Editing a minibinder against 7,8-dihydroneopterin aldolase

A valine on a helix of the target, 7,8-dihydroneopterin aldolase from Bacteroidales, offered a nonpolar foothold among largely polar neighbours, close to a loop with consecutive prolines. The starting design was a helical minibinder of 77 residues. Nothing was measured at the bench: structures and binding outcomes alike were computed.

Target sequence: MQIELKQMKFYAYHGVMEQERKVGNNFLVDIGLETDAEQSVISDDLSDTISYADVFQIVQAEMQIPSKLLEHVCGRIISAIHERWETQVRSVDVRLAKLNPPFGGDVKEAAVRIKRVFQSV

Starting binder: SRLDKFFEEHPGPKDSKDRLEFLKAMEEEFGDMKEPKREDFDSDEEYEEEYKDWEDVKYLRQMYKNQLEYEEEERRQ

Folding the sequences together gives this model.
């Protein structure tokens, strides 16, 4: 089963440049999960699925902690999701985009995408 | 430094509206700041510090320009 949260928007303070960490910027996060927890397809029971709300709260918590590198933020999000559902999650796919990066060119986004696949039991 | 004092006097932004107002105030304060010349300073350390502040202001001014362009394009749609 695939679970997705797309276009989660956050105001956050990630960046290599000190000014970026002081001023902040808008970021977009896309999450994709692969899970074996498909019992909810039959049971209609919230305890048998991965809650979208819990995933959002994890992402929000990690986005509140500034980092220099976007890949470091992605790594923290992946680790936190995997620790929360260690036996249920087979993969986490994270895209983190900084909006309107100050490169002096017409660039709408600078993004990092990391997918990590875990061995299930 | 003058840039450090600016950051102390202006609360860090919490959203896009605050960000725009913050960067506008920065542009009004530093918009005429010129690239430092080594000959105007007594030491390499003083020059390097002033040059870093100029580079930081230049970066902030680019952030302001990018946000203005983005918001202008949104208004046209």
């Amino acid at each position: 089963m695939q679970i997705e949260l797309k276009q989660m928007k956050f105001y956050a303070y990630h960046g290599v440049m000190e000014q970026e960490r002081k001023v902040g910027n808008n970021f977009l996060v896309d999450i994709g999960l692969e899970t074996d927890a498909e019992q909810s397809v039959i049971s209609d029971d919230l305890s048998d699925t991965i809650s979208y709300a819990d995933v959002f709260q994890i992402v929000q918590a990690e986005m509140q902690i500034p980092s220099k590198l976007l890949e470091h933020v992605c790594g923290r999000i992946i680790s936190a999701i995997h620790e929360r559902w260690e036996t249920q999650v087979r993969s986490v796919d994270v895209r983190l985009a900084k909006l309107n990066p100050p490169f002096g060119g017409d660039v709408k986004e600078a993004a990092v995408r990391i997918k990590r696949v875990f061995q299930s039991v | 430094s003058r840039l450090d004092k600016f950051f102390e006097e202006h609360p860090g932004p919490k959203d896009s509206k605050d960000r725009l107002e913050f960067l506008k105030a920065m542009e009004e304060e530093f918009g005429d700041m010129k690239e430092p010349k080594r000959e105007d300073f007594d030491s390499d350390e003083e020059y390097e510090e002033e040059y870093k502040d100029w580079e930081d202001v230049k970066y902030l001014r680019q952030m302001y320009k990018n946000q203005l362009e983005y918001e202008e394009e949104e208004r046209r749609q």

At the start, binder Pro13, Arg19, Phe22 and Met63 gathered around that valine, target Val23. The binder's third helix ran from target Gln19 and Glu20 to the loop carrying Asn100 and Pro102. Every edit was made to the binder, and each trial was compared with the template, meaning the best design up to that point.

1. The variant with aspartate 56 to alanine and glutamine 62 to histidine was predicted to bind about as tightly as the template, which stayed. Ala56 still lay against target Gln19, without the aspartate's hydrogen bond. His62 kept target Pro102 but lost Gly104. The hydrogen bond therefore seemed dispensable, unless the histidine made up for it.

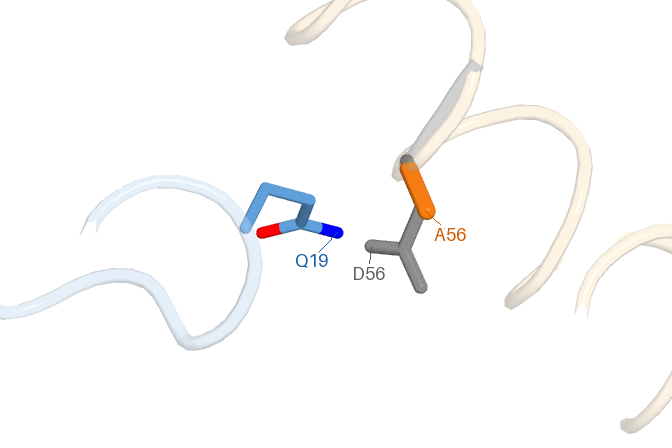
Aspartate 56 to alanine beside target Gln19, with the old side chain gray, the new one orange and target residues blue. Each close-up shows one of several predicted models, with close polar atoms joined by dashes; a bond that most other predictions lack is treated as absent in the text.

2. Carrying phenylalanine 7 to asparagine, lysine 14 to asparagine and tyrosine 70 to serine, the binder was expected to be far weaker. Phe7 had rested on target Lys22 and Tyr70 on target Asn100, while Lys14 only grazed target Tyr11 and Tyr13. The variant could not be placed reliably, perhaps because small polar groups could not replace the broad aromatic surfaces.

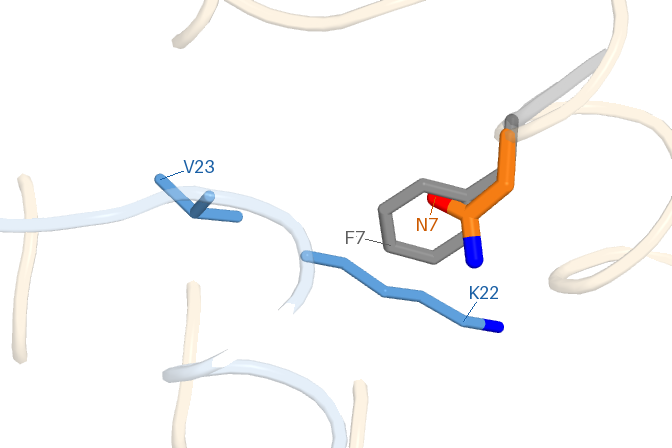
Phenylalanine 7 to asparagine, laid onto the template's pose, near target Lys22 and Val23.

3. Applied together, proline 13 to isoleucine, serine 16 to proline and tyrosine 70 to arginine were predicted to be severely detrimental. Pro13 had touched target Val23 and made a backbone hydrogen bond to Tyr13, and Ser16 had bonded to target Asn26. No dependable pose emerged. Moving the proline may have reshaped this stretch, although the serine hydroxyl and tyrosine ring were lost too.

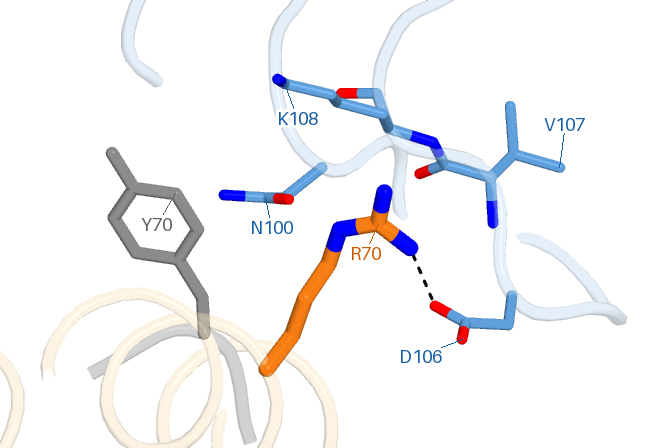
Tyrosine 70 to arginine near target Asn100, Asp106, Val107 and Lys108.

4. The computed outcome of arginine 19 to tryptophan, methionine 63 to tryptophan and tyrosine 70 to alanine was a large loss. Arg19 had lain on target Tyr11 and Val23 and bonded to the Gly24 backbone, while Met63 fitted against target Val23 and Pro102. With the new complex uncertain, crowding by the rigid indoles was only a guess, inseparable from the removal of Tyr70.

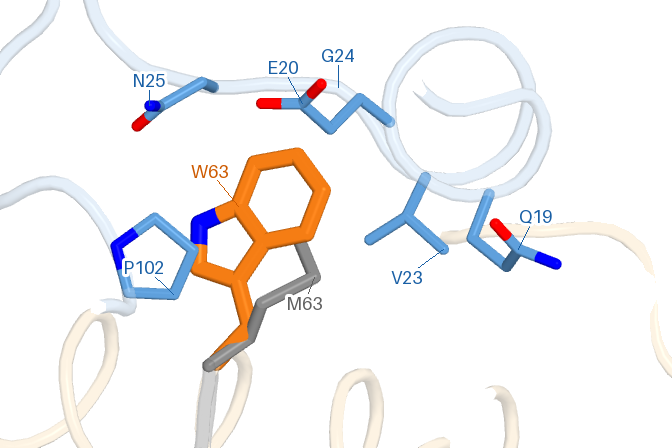
Methionine 63 to tryptophan among target Gln19, Glu20, Val23 and Pro102.

5. Arginine 19 to glutamate, aspartate 56 to glutamate and tyrosine 59 to leucine were modelled as strongly affinity-reducing. Tyr59 had spanned target Met17, Glu20 and Pro102 and hydrogen-bonded to Glu20, a bond that a leucine side chain cannot make. The charge reversal at binder position 19 may also have hurt, but there was no trustworthy pose to inspect.

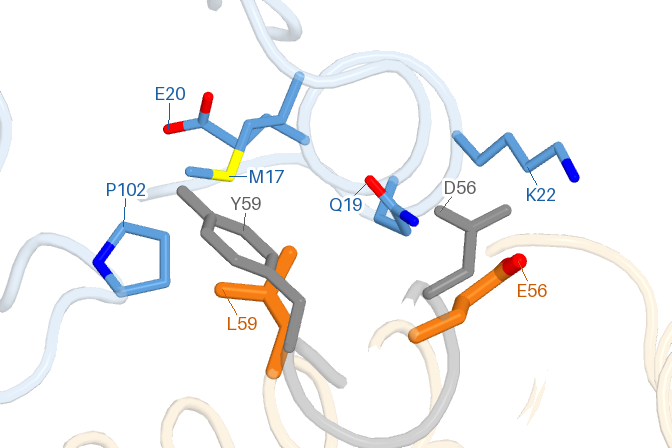
Tyrosine 59 to leucine and aspartate 56 to glutamate near target Met17, Gln19, Glu20 and Pro102.

6. The variant with glutamine 62 to histidine and glutamate 69 to leucine was predicted to bind more tightly and became the template. His62 again kept target Pro102 without Gly104. Glu69 had made no lasting contact, whereas Leu69 brushed target Asn100 and Asp106. Elsewhere, binder Phe7 reached target Val23, Pro13 reached target Tyr11 and Arg19 bonded to target Asn25, while Arg19 left Val23 and Tyr70 left Asn100. Since the histidine had brought no evident gain in trial 1, removing an acid near target Asp106 was a plausible, though unisolated, cause.

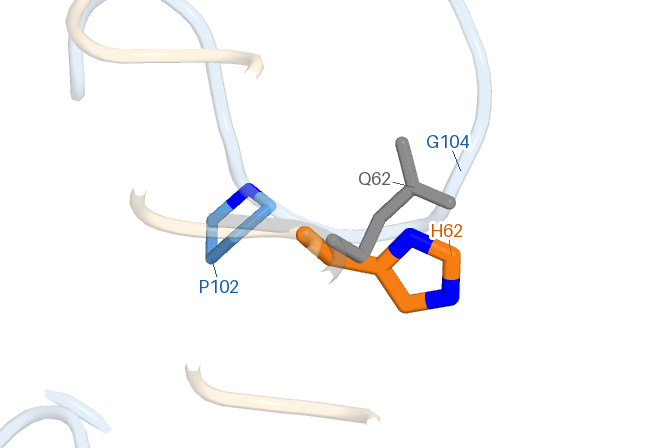
Glutamine 62 to histidine beside target Pro102 and Gly104.

7. With asparagine 66 to serine and glutamate 73 to glutamine, the binder was expected to be stronger, and both edits were carried forward. Asn66 had bonded to the backbone of target Asn100 and Pro101, and the smaller serine held on to Asn100. Glu73 had sat near the like charge of target Asp106, whereas Gln73 hydrogen-bonded to target Asn100. Trading repulsion for a bond probably helped, though the serine's share was unknown.

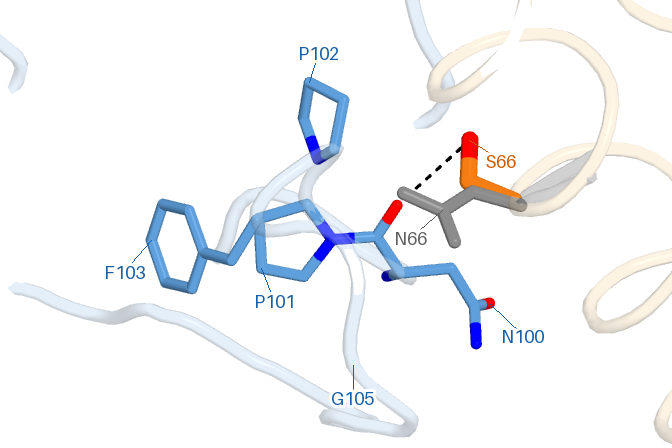
Asparagine 66 to serine against target Asn100, Pro101, Pro102 and Gly105.

8. Arginine 19 to asparagine and tyrosine 70 to tryptophan were predicted to harm binding greatly. In this template Arg19 lay along target Tyr11 and Asn25, and Tyr70 had settled on target Asn26 and Leu99. The variant found no convincing position. The larger ring may have fitted that strand surface poorly, or the short amide may have suited Tyr11 badly.

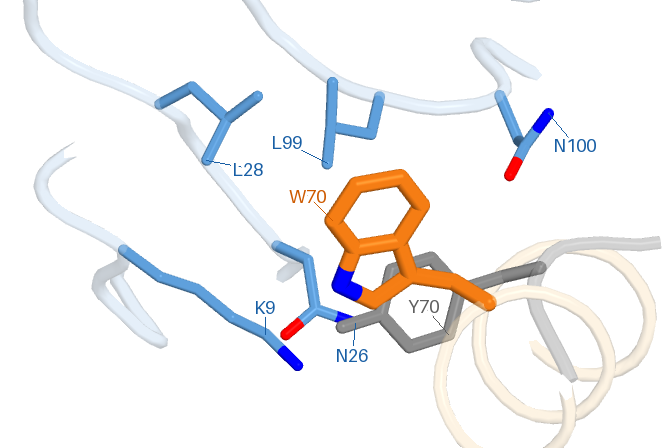
Tyrosine 70 to tryptophan near target Lys9, Asn26, Leu99 and Asn100.

9. For methionine 63 to glutamine, serine 66 to asparagine and glutamine 73 to glutamate, the modelled result was a steep loss. Gln63 kept target Pro102 but let go of Gln19 and Val23. New polar contacts did form: the Gln63 backbone bonded to target Asn100, Asn66 and His62 bonded to the target Gly105 backbone, and Glu73 paired with target Lys108. They apparently could not repay the lost packing, which included that of binder Asp56 and Tyr59 on target Gln19. The edits also undid trial 7, so position 63 could not take all the blame.

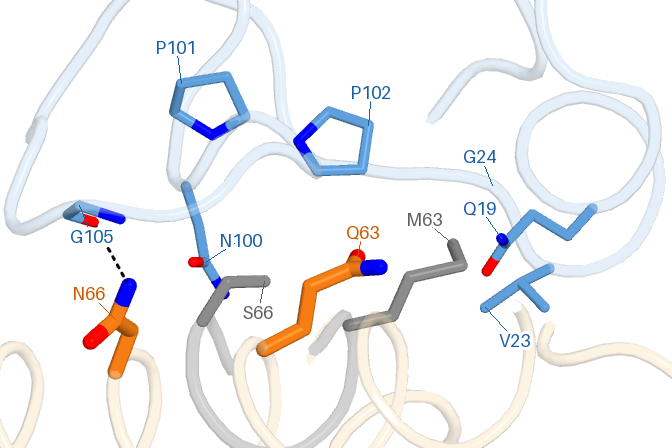
Methionine 63 to glutamine and serine 66 to asparagine near target Val23, Asn100, Pro102 and Gly105.

10. Leucine 23 to alanine with serine 66 to methionine was computed to be sharply affinity-reducing. Binder Leu23 had only skimmed target Val23, while Ser66 sat against the backbone of target Asn100. Methionine offered no hydroxyl and may have been too long for that spot, although the complex was too uncertain to show it.

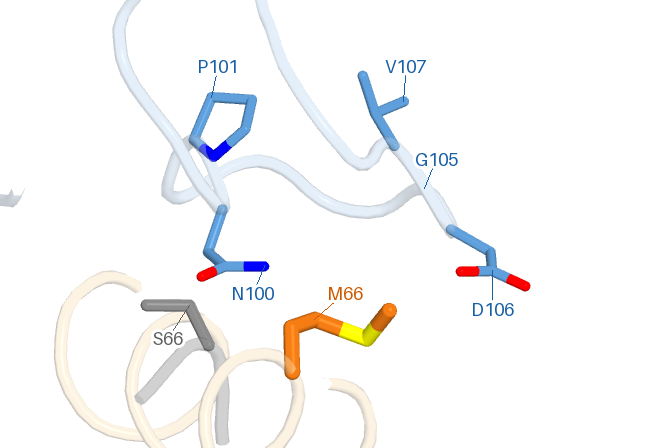
Serine 66 to methionine beside target Asn100, Pro101, Gly105 and Asp106.

11. The variant with tyrosine 70 to lysine and glutamate 74 to aspartate was predicted to bind far less tightly. Tyr70 had covered target Asn26 and Leu99, and Glu74 had formed a salt bridge with target Lys9. No reliable arrangement remained. The shorter acid might have fallen short of Lys9, while the new lysine put a like charge nearby in place of a ring.

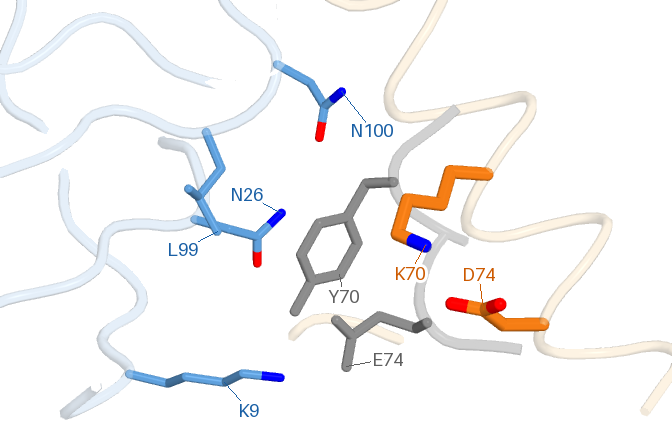
Tyrosine 70 to lysine and glutamate 74 to aspartate, laid onto the template's pose, near target Lys9, Asn26, Leu99 and Asn100.

12. Carrying phenylalanine 22 to isoleucine and leucine 60 to phenylalanine, the binder was expected to be much weaker. Phe22 had leaned on target Val23 and Leu60 on target Gln19. Both replacements were hydrophobic, yet the binder's placement became doubtful, suggesting that shape mattered at one or both positions.

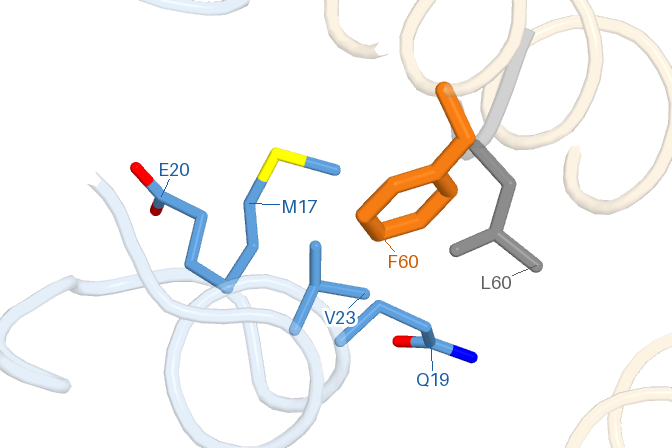
Leucine 60 to phenylalanine near target Met17, Gln19, Glu20 and Val23.

13. Applied to the template, arginine 19 to valine and leucine 69 to valine were predicted to be very damaging. Arg19 had bonded to the target Gly24 backbone, and Leu69 had rested against target Asp106. The variant gave no credible pose. Valine branches close to the backbone and is a poor helix former, which may have mattered at these helical positions.

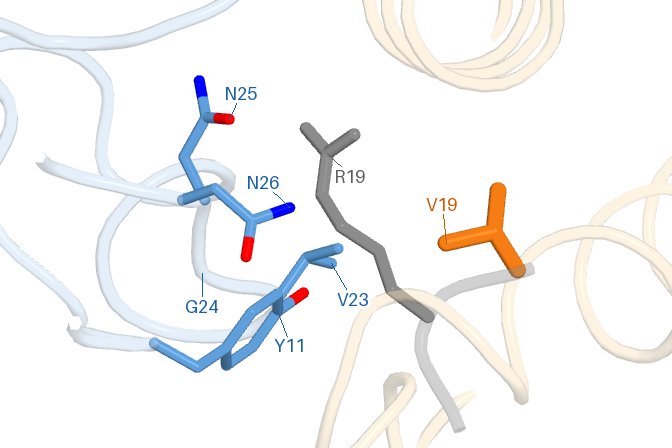
Arginine 19 to valine near target Tyr11, Val23, Gly24 and Asn25.

14. The computed outcome of aspartate 15 to isoleucine and leucine 23 to isoleucine was a heavy loss. Asp15 had made only glancing contact with target Tyr11, as had Leu23 with target Val23, and the variant could not be positioned with any certainty. Such slight contacts did not explain the result.

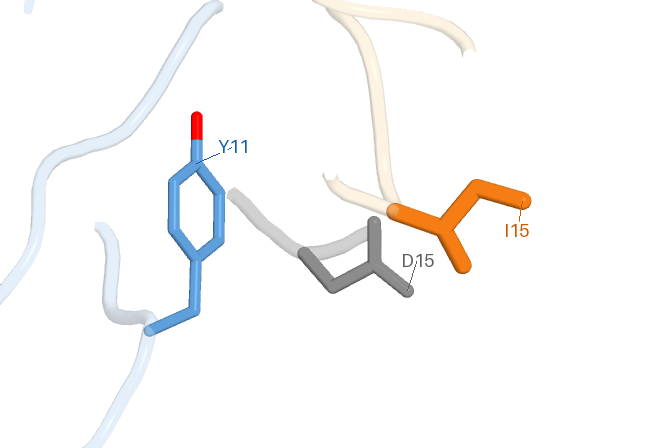
Aspartate 15 to isoleucine beside target Tyr11.

15. Arginine 19 to alanine with leucine 60 to isoleucine was modelled as roughly affinity-neutral, and the template stayed. Ala19 kept target Tyr11 but lost Asn25 and the bond to Gly24, while Ile60 still met target Gln19. Binder Leu23 closed onto target Val23, and Pro13 slipped off target Tyr11. The arginine thus appeared replaceable, so its absence alone was unlikely to explain the earlier losses.

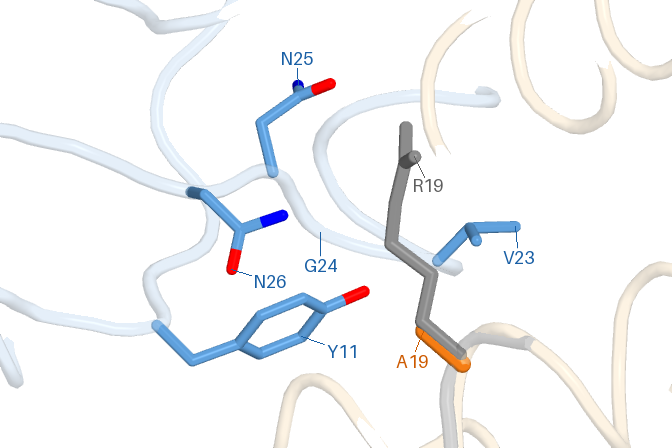
Arginine 19 to alanine near target Tyr11, Val23, Gly24 and Asn25.

16. The variant with aspartate 18 to glutamate, alanine 25 to proline and aspartate 56 to alanine was predicted to bind more tightly and became the template. Binder positions 18 and 25 had no persistent contact with the target before or after, and Ala56 touched target Gln19 as the aspartate had. The contacts left the gain unexplained, though an indirect effect through the second helix was possible.

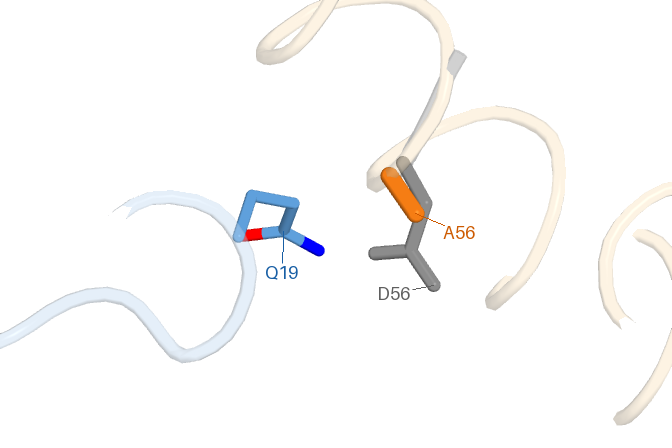
Aspartate 56 to alanine beside target Gln19.

17. With methionine 63 to glutamine and glutamine 73 to arginine, the binder was expected to be far weaker. Met63 had reached target Gln19, Glu20, Val23 and Pro102, of which Gln63 retained only Pro102. Arg73 exchanged the bond to target Asn100 for a salt bridge with Asp106. Binder Arg19 and Tyr59 lost their bonds to target Asn25 and Glu20, and His62 left target Pro102. As in trial 9, a new charge pair seemed poor compensation for a loosened centre.

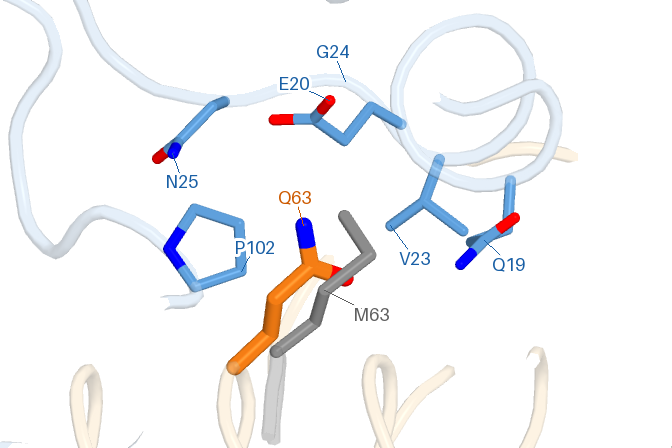
Methionine 63 to glutamine among target Gln19, Glu20, Val23 and Pro102.

The best design overall came from trial 16 and was predicted to bind far better than the start, with a confidently modelled interface. It carried Glu18, Pro25, Ala56, His62, Ser66, Leu69 and Gln73.

Final binder: SRLDKFFEEHPGPKDSKERLEFLKPMEEEFGDMKEPKREDFDSDEEYEEEYKDWEAVKYLRHMYKSQLLYEEQERRQ

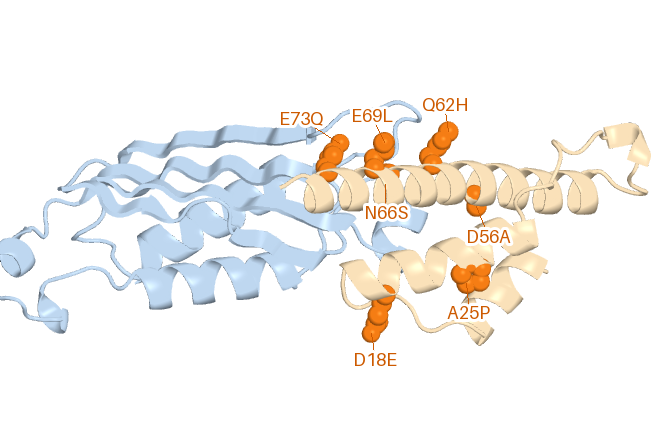
The final complex, with the target pale blue, the binder pale orange and side chains that differ from the start as orange spheres.

The predictions favored a nonpolar cluster around target Val23, made by binder Phe7, Pro13, Phe22, Leu23 and a flexible Met63 that also reached target Pro102. The favored designs kept a tyrosine at 59 to pack and bond against target Glu20, another at 70 over target Asn26 and Leu99, Ser16 bonding to target Asn26, and Glu74 paired with target Lys9. Along the target's Asn100 loop, the preference was for a small hydrogen-bonding side chain at 66 and uncharged ones at 69 and 73. Binder positions 19 and 56 tolerated alanine.

The predictions argued against acids near target Asp106, glutamine or tryptophan at 63, added bulk at 60 or 66, and every replacement tried for Tyr70. Because edits always came in groups, each preference remained an inference, but together they favored preserving close packing over trading it for new salt bridges.